The starting design was an 85-residue minibinder, modelled against a gamma-butyrobetaine hydroxylase-like N-terminal domain-containing protein from Pseudomonadota. All structures and binding effects described here came from calculation, not from experiment.

Target sequence: MTKTGIPIPTAIKLHQKSQQLEVTFPGNSYLLPYEYLRVFSPSAEVRGHGNQEMTLIGGKKNVQITDIEAVGRYAIKLTFDDGHDSGLYTWQTLYELGRDYQTNWHQYLKRLEAAGLARSNDTSVKTFHPKHRD

Starting design: QNQAYFSYKNYDVYFDNGILYLWDKKTNKAYEFRIYYDDDGDLQLSFDNPDDEGALQMEIKLYNLERKNKEFREFLEKILKLQKQ

A model of the two together, with the target as the first chain:
């Protein structure tokens, strides 16, 4: 029973192979890509000050969630394989992220393009032997 | 029936008659759930009482345990094989 009017999820599922978090609310179910959750993390790292926009983060196309933990009765903490674990996703935050996904994602992609950043980490370290001594 | 069990801290997980039970000994509450592989091949859990705030908390704990505890993963794989019978 929700006394605050904020919906409480009835299920949360991790889809590791498709890299999506499924959050089911009464009447709605959202598939939230791990990348989206990472780059829109409600953490201080991503949040700006004053009138600043959220920090623009690229290179997270293949990020994985390595840990999920309930925090009180109001939120989950997600740990990503890049070490980011400071985002506390309240039920309201998850609902808003799901509701606003199309708008948020299109704006994010435009910001990436304008900044010359990519979703994928093209610098994924391949151990190259850069020179041809033999 | 094909009984199997797993214990972790104050939780007992028990399979009987096609249903998994999670017993929280701290609160003396039991939760019924099922497991399956989804279309992508990921192991999923489905609790039978989704309106219970406690069930959601337990679902989150079991997902975390499945990811971190090899013995629990092996237990769940055993259950999936038993469910084919």

The binder met the target along two surfaces. Its fourth and fifth strands and the connecting loop, including Tyr36, Asp38, Asp42 and Gln44, formed hydrogen bonds along the target's Lys13 to Lys17. Its first helix lay across the target's strands, setting Leu56, Ile60 and Tyr63 against largely hydrophobic side chains. On either side of these, the binder's Glu53 and Lys68 formed salt bridges with the target's Arg73 and Asp67, respectively. This design was the first parent sequence, and each variant was compared with the best sequence found up to that point.

## Variant 1: position 47

Mutating the binder's Phe47 to Tyr left predicted binding about the same. This loop residue had made no lasting contact, whereas the added hydroxyl hydrogen-bonded to the backbone of the target's Thr10. The bond may have been worth little more than the water it displaced, and the parent sequence was retained.

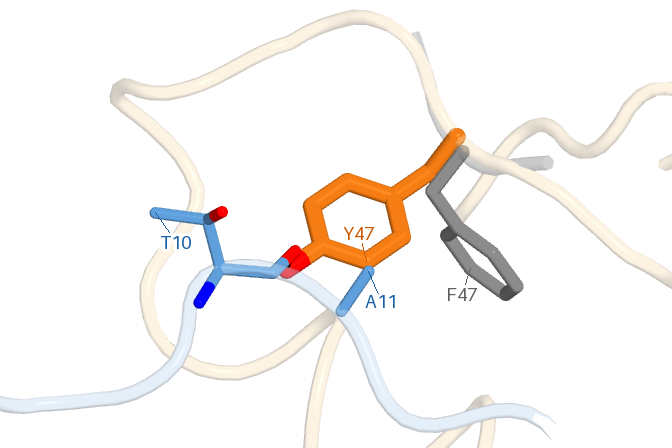
Phe47 to Tyr beside the target's Thr10 and Ala11, with the old side chain in gray, the new one in orange and target residues in blue. The close-ups each come from a single predicted structure, whose polar contacts are dashed; the discussion ignores those that don't recur across predictions.

## Variant 2: position 59

With Glu59 changed to Met in the first helix, the binder underperformed in silico. Glutamate had hydrogen-bonded to the backbone of the target's Ile12. Methionine is a poor substitute in such a bond, but the variant could not be placed reliably on the target, so the cause remained open.

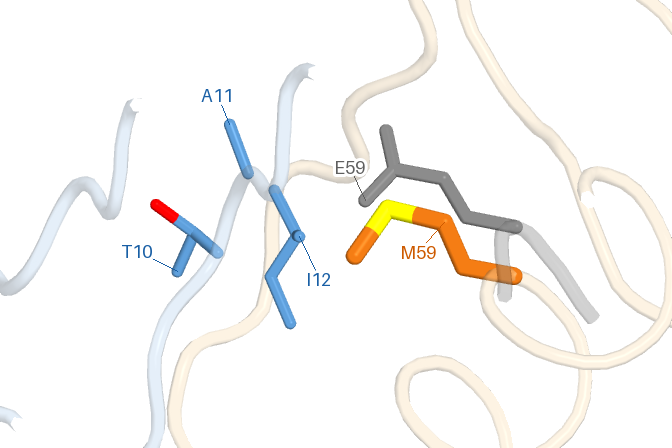
Glu59 to Met with the target's Thr10, Ala11 and Ile12.

## Variant 3: positions 42 and 68

Asp42 to Gln and Lys68 to Glu together gave a binder predicted to bind far worse. Asp42, in the fifth strand, had nestled against the target's His15, Gln16 and Lys17 and hydrogen-bonded to the backbone there. Lys68 had paired with the target's Asp67. No dependable complex emerged; glutamine may have been too long, or Glu68 may have repelled the aspartate.

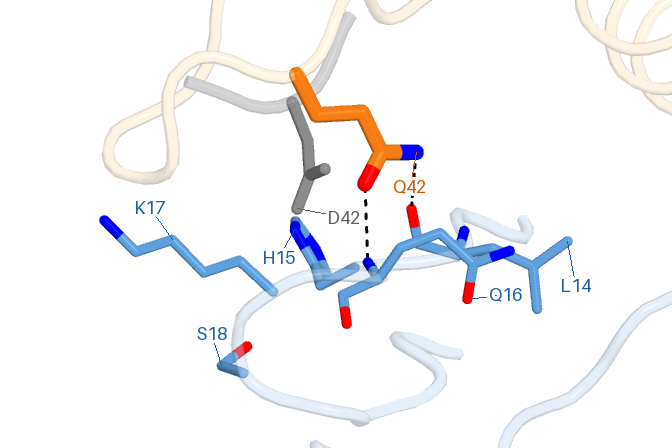
Asp42 to Gln beside the target's Leu14 to Ser18.

## Variant 4: position 64

The Asn64 to Lys variant outperformed its parent in silico. Asparagine, on the first helix, had only grazed the target's Asp67 and Ile68. The longer, positive lysine formed a salt bridge with Asp67, while the binder's Lys68 gave up its own. The binder's Gln57 and Ile60 also gained contact with the target's Ala70 and Ile76, respectively, suggesting that a better-placed charge helped seat the helix. This variant became the parent sequence.

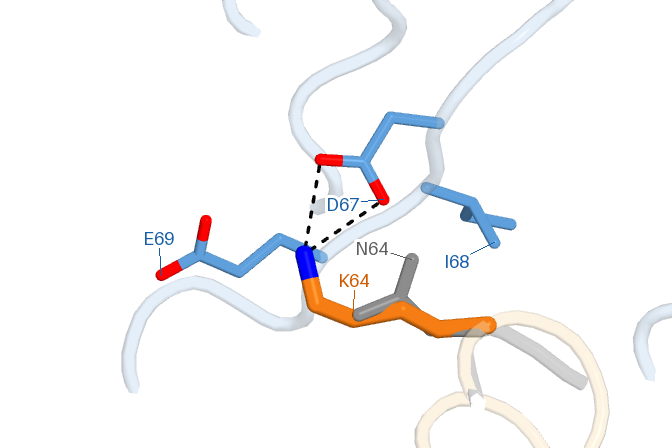
Asn64 to Lys with the target's Asp67, Ile68 and Glu69.

## Variant 5: positions 16 and 53

Combining Asp16 to Lys with Glu53 to Leu led to worse predicted binding. Binder position 16, in the second strand, stayed clear of the target. Glu53 had only brushed the target's Arg73 in this parent; leucine rested against it but could not complement its charge. The binder's Gln44 also lost a hydrogen bond to the target's His15. This comparison could not separate the two mutations.

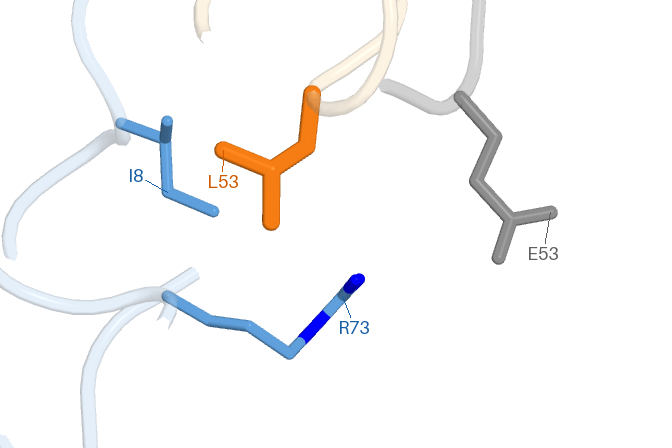
Glu53 to Leu near the target's Ile8 and Arg73, with the old binder superimposed on the new pose.

## Variant 6: position 40

Lengthening Asp40 to Glu made the binder underperform by a wide margin in silico. The loop aspartate had lain at the fringe of the target's Lys17 and Ser18. Glutamate hydrogen-bonded to Ser18, and the binder's Tyr36 bonded to the target's Lys13, so the contacts did not explain the loss. One possibility was that the shorter aspartate better supported the turn between the strands.

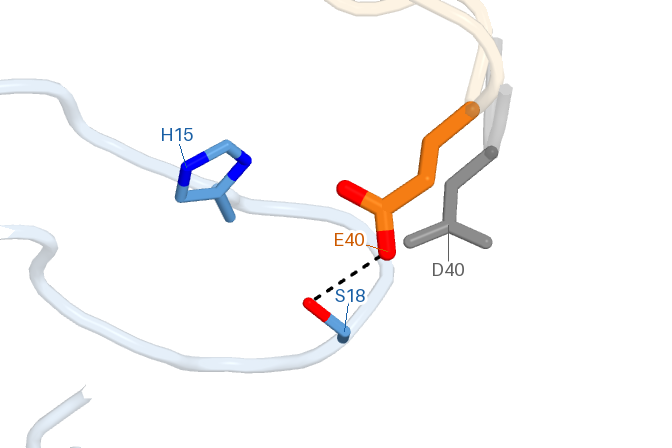
Asp40 to Glu with the target's His15 and Ser18.

## Variant 7: positions 45, 56 and 63

A variant carrying Leu45 to Gln, Leu56 to Gln and Tyr63 to Arg was predicted to bind much worse. In the binder, Leu45 had made a backbone hydrogen bond to the target's Lys13, Leu56 had sat among the target's Pro9, Ala11, Ile12 and Trp91, and Tyr63 had covered its Lys13 and Leu14. The new binding geometry was uncertain. Polar groups are costly to bury, which plausibly mattered here, although no single mutation could be blamed.

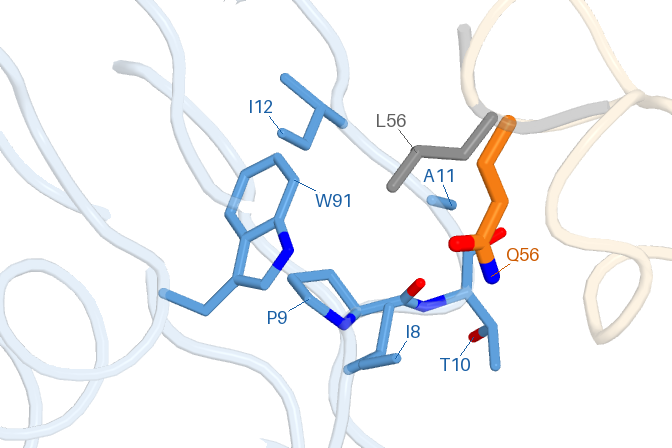
Leu56 to Gln near the target's Pro9, Ala11, Ile12 and Trp91, with the variant superimposed on the earlier design's pose.

## Variant 8: positions 44, 57 and 59

Gln44 to Ile, Gln57 to Asn and Glu59 to Asn jointly caused a large drop in predicted binding. The binder's Gln44 had hydrogen-bonded to the target's His15 and Leu14 backbone, Gln57 had leaned on its Ala70 and Arg73, and Glu59 had reached its Ile12 backbone. Isoleucine has no polar side-chain group, and asparagine is short and less suited to a helix. Either effect could have contributed, but no trustworthy structure was obtained.

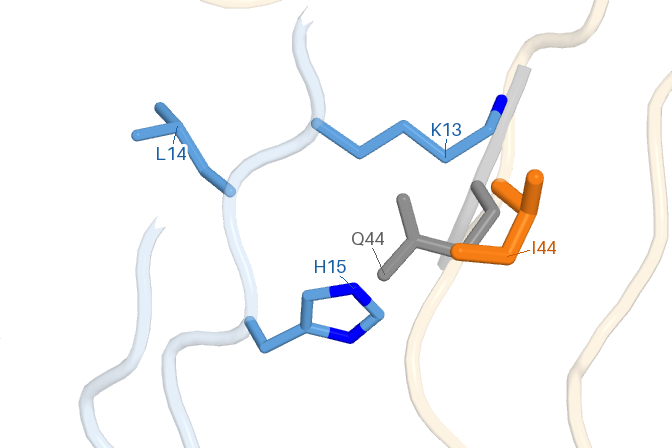
Gln44 to Ile beside the target's Lys13, Leu14 and His15, with the variant superimposed on the earlier design's pose.

## Variant 9: positions 47 and 71

When Phe47 to Tyr was paired with Glu71 to Lys, the binder greatly underperformed in silico. Tyr47 again bonded to the target's Thr10 backbone, while binder position 71, in the second helix, remained off the interface. The binder's Gln44 lost its bond to the target's His15, and Ile60 its contact with the target's Ile76. Since Tyr47 had been neutral in an earlier parent, an indirect effect of the charge reversal was plausible but unproven.

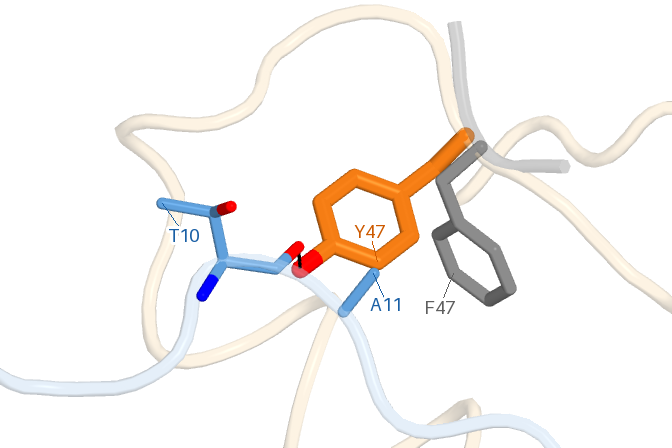
Phe47 to Tyr with the target's Thr10 and Ala11.

## Variant 10: position 50

Replacing Pro50 with Lys gave far worse predicted binding. Proline had made only glancing contact with the target's Thr10, and the variant had no well-defined placement. So small a contact hardly accounted for the result; proline's rigid ring may instead have shaped the binder loop leading into the first helix.

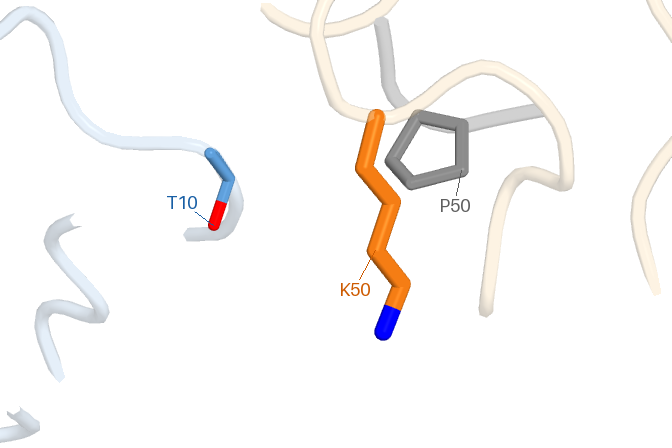
Pro50 to Lys beside the target's Thr10.

## Variant 11: positions 28 and 57

The binder with Asn28 to Lys and Gln57 to Leu underperformed in silico. Position 28, in its fourth strand, touched the target in neither form. Gln57 had lain against the target's Ala70 and Arg73, whereas leucine kept only Arg73, and the binder's Gln44 lost its bond to the target's His15. A polar side chain may have suited this charged edge better, though the mutations were not tested separately.

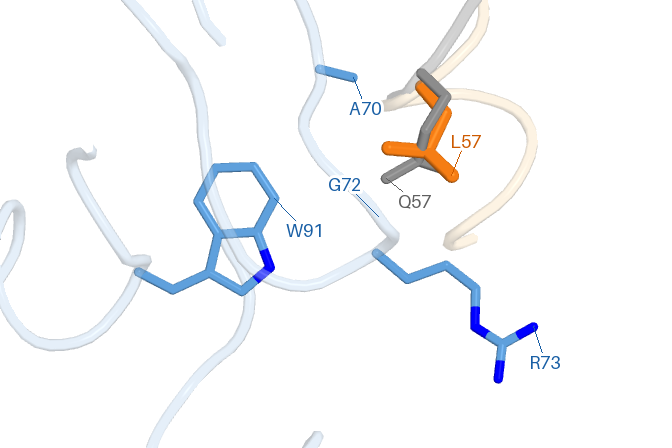
Gln57 to Leu with the target's Ala70, Gly72, Arg73 and Trp91.

## Variant 12: positions 16 and 63

Asp16 to Lys together with Tyr63 to Leu was predicted to bind far better. Binder position 16 again made no contact. Tyrosine had lain over the target's Lys13 and Leu14, but the smaller leucine settled against its Ile12 and Ile68. The binder's Lys64 gained a salt bridge to the target's Glu69, although the bonds from Gln44 to the target's His15 and from Leu45 to its Lys13 disappeared. A closer hydrophobic fit was the likeliest explanation, but a contribution from Lys16 could not be excluded. Both mutations entered the parent sequence.

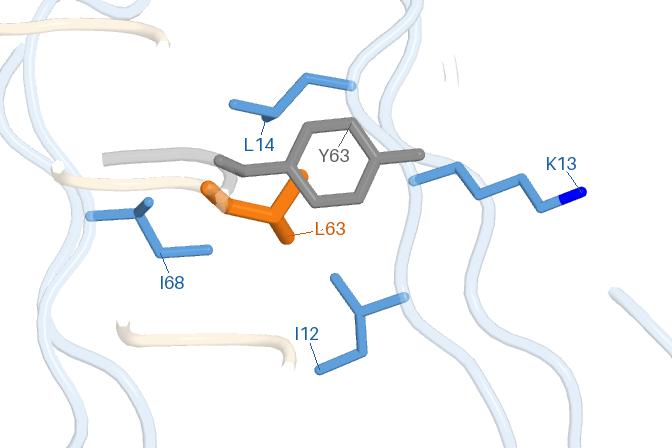
Tyr63 to Leu among the target's Ile12, Lys13, Leu14 and Ile68.

## Variant 13: positions 54, 59 and 67

With Gly54 to Asp, Glu59 to Leu and Arg67 to Leu, all in the first helix, the binder outperformed its parent in silico. Asp54 formed a salt bridge with the target's Arg73, which glycine had scarcely reached. Arg67 had contacted the target's Leu14 and Gln16; leucine kept Leu14 and added Thr66, Asp67 and Ile68, extending the hydrophobic face. Leu59 gave up the hydrogen bond to the target's Ile12, so that bond was dispensable in this setting. Individual contributions were unresolved, and all three mutations were carried forward.

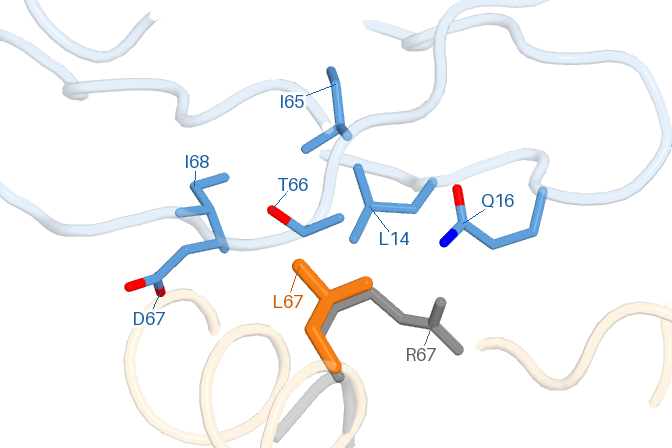
Arg67 to Leu with the target's Leu14, Gln16, Thr66, Asp67 and Ile68.

## Variant 14: positions 3, 10 and 84

Gln3 to Pro, Asn10 to Asp and Lys84 to Gln made no appreciable difference to predicted binding. These binder loop positions lacked sustained target contact before and after, and the parent sequence stood.

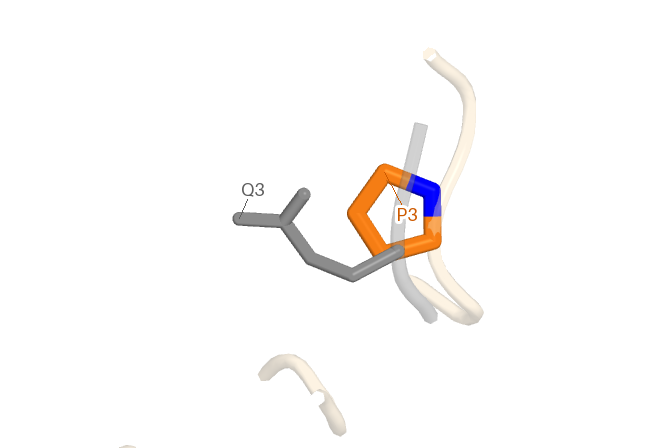
Gln3 to Pro, with no target residue near enough to be drawn.

## Variant 15: position 49

The Asn49 to Asp variant performed on a par with its parent in silico and was not adopted. Neither side chain engaged the target from this binder loop, so the new charge presumably had nothing to act on.

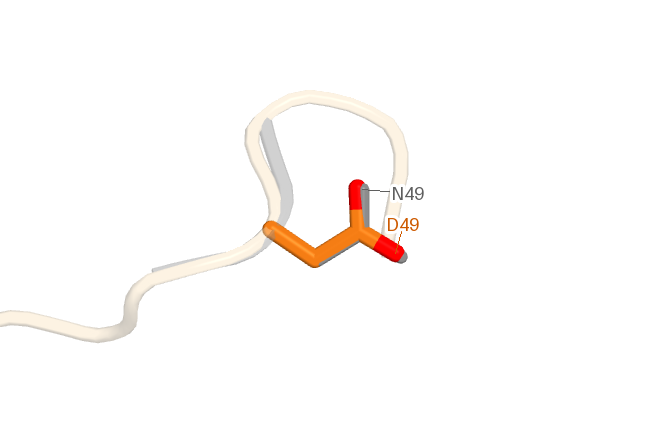
Asn49 to Asp, with no target residue within the drawing range.

## Variant 16: position 47

Phe47 to Tyr, made alone in the current parent, was predicted to bind about equally well. Phenylalanine had skimmed the target's Thr10, and tyrosine once more hydrogen-bonded to its backbone, without apparent benefit.

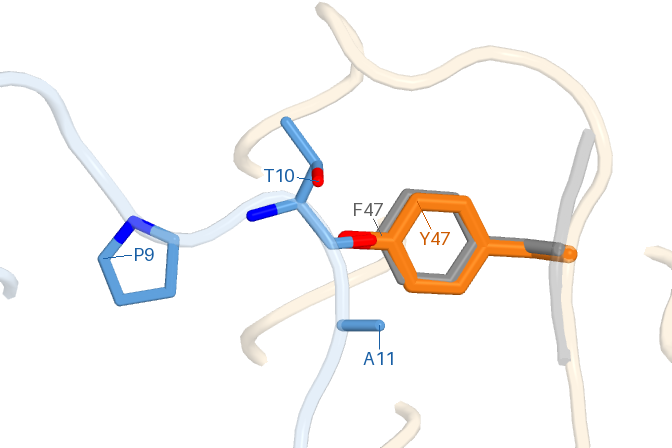
Phe47 to Tyr beside the target's Pro9, Thr10 and Ala11.

## Variant 17: positions 5, 47 and 48

Tyr5 to Ser, Phe47 to Tyr and Asp48 to Glu together left predicted binding essentially unchanged. Tyr47 made its usual bond to the target's Thr10, while binder positions 5, in the first strand, and 48, in the loop, stayed out of contact. None was retained.

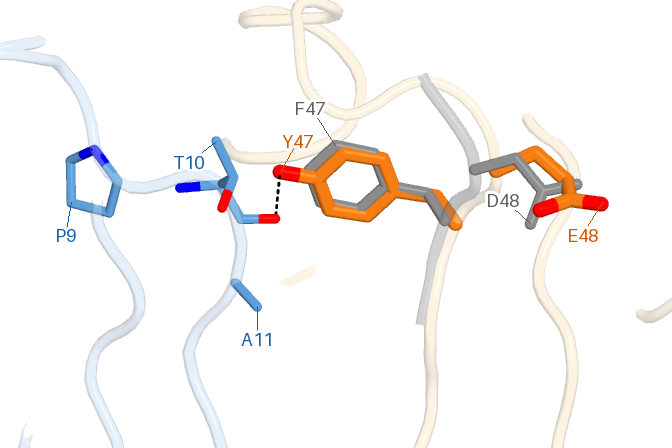
Phe47 to Tyr and Asp48 to Glu near the target's Pro9, Thr10 and Ala11.

## Variant 18: position 53

On its own, Glu53 to Leu was predicted to bind far worse. The binder's glutamate had touched the target's Ile8 and formed a salt bridge with its Arg73. Leucine contacted both but supplied no countercharge. Further away, the binder's Asp42 lost its backbone bonds to the target's Gln16 and Lys17, which new contacts along the helix did not appear to offset. As in variant 5, the result suggested that an acid suited this position better.

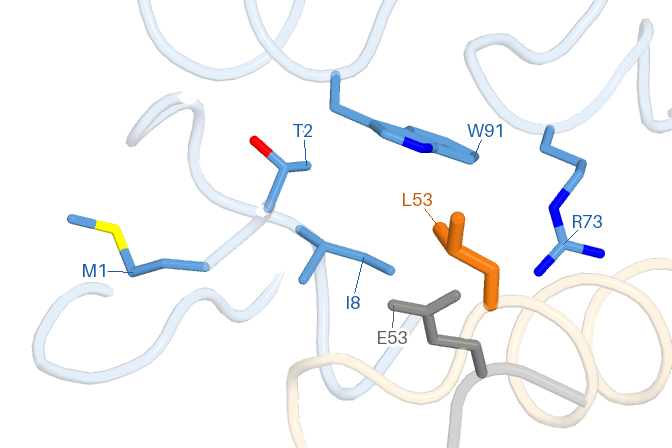
Glu53 to Leu with the target's Ile8, Arg73 and Trp91.

## What the predictions favored

The best design was variant 13, which carried Lys16, Asp54, Leu59, Leu63, Lys64 and Leu67. It was predicted to bind far better than the starting design, with a confidently modelled interface.

Final design: QNQAYFSYKNYDVYFKNGILYLWDKKTNKAYEFRIYYDDDGDLQLSFDNPDDEDALQMLIKLLKLELKNKEFREFLEKILKLQKQ

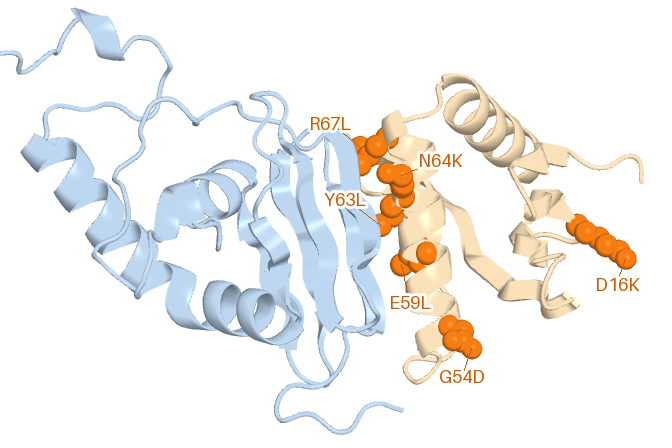
The whole final complex, with the target in pale blue, the binder in pale orange and side chains differing from the start as orange spheres.

The predictions favored a helix with an aliphatic centre and complementary charges on either side. The binder's Leu56, Ile60, Leu63 and Leu67 covered the target surface formed by Pro9, Ile12, Leu14, Ile68 and Ile76. Acids at binder positions 53 and 54 met the target's Arg73, and Lys64 paired with its Asp67 and Glu69. Alongside the helix, the binder's Tyr36, Asp38, Asp42 and Gln44, with the backbone at positions 40 and 41, supplied hydrogen bonds to the target's Lys13 to Lys17.

The predictions argued against lengthening the binder's Asp40, exchanging Pro50 for lysine, or putting leucine at position 53 or methionine at 59. Less certainly, because the mutations came in groups, they disfavored polar residues in the hydrophobic centre, an acid at binder position 68, lysine at 71, and replacement of Asp42, Gln44 or Gln57. An extra hydrogen bond at the rim, as from Tyr47, brought no predicted gain; improvement came with matched charges and closer hydrophobic fit along the helix.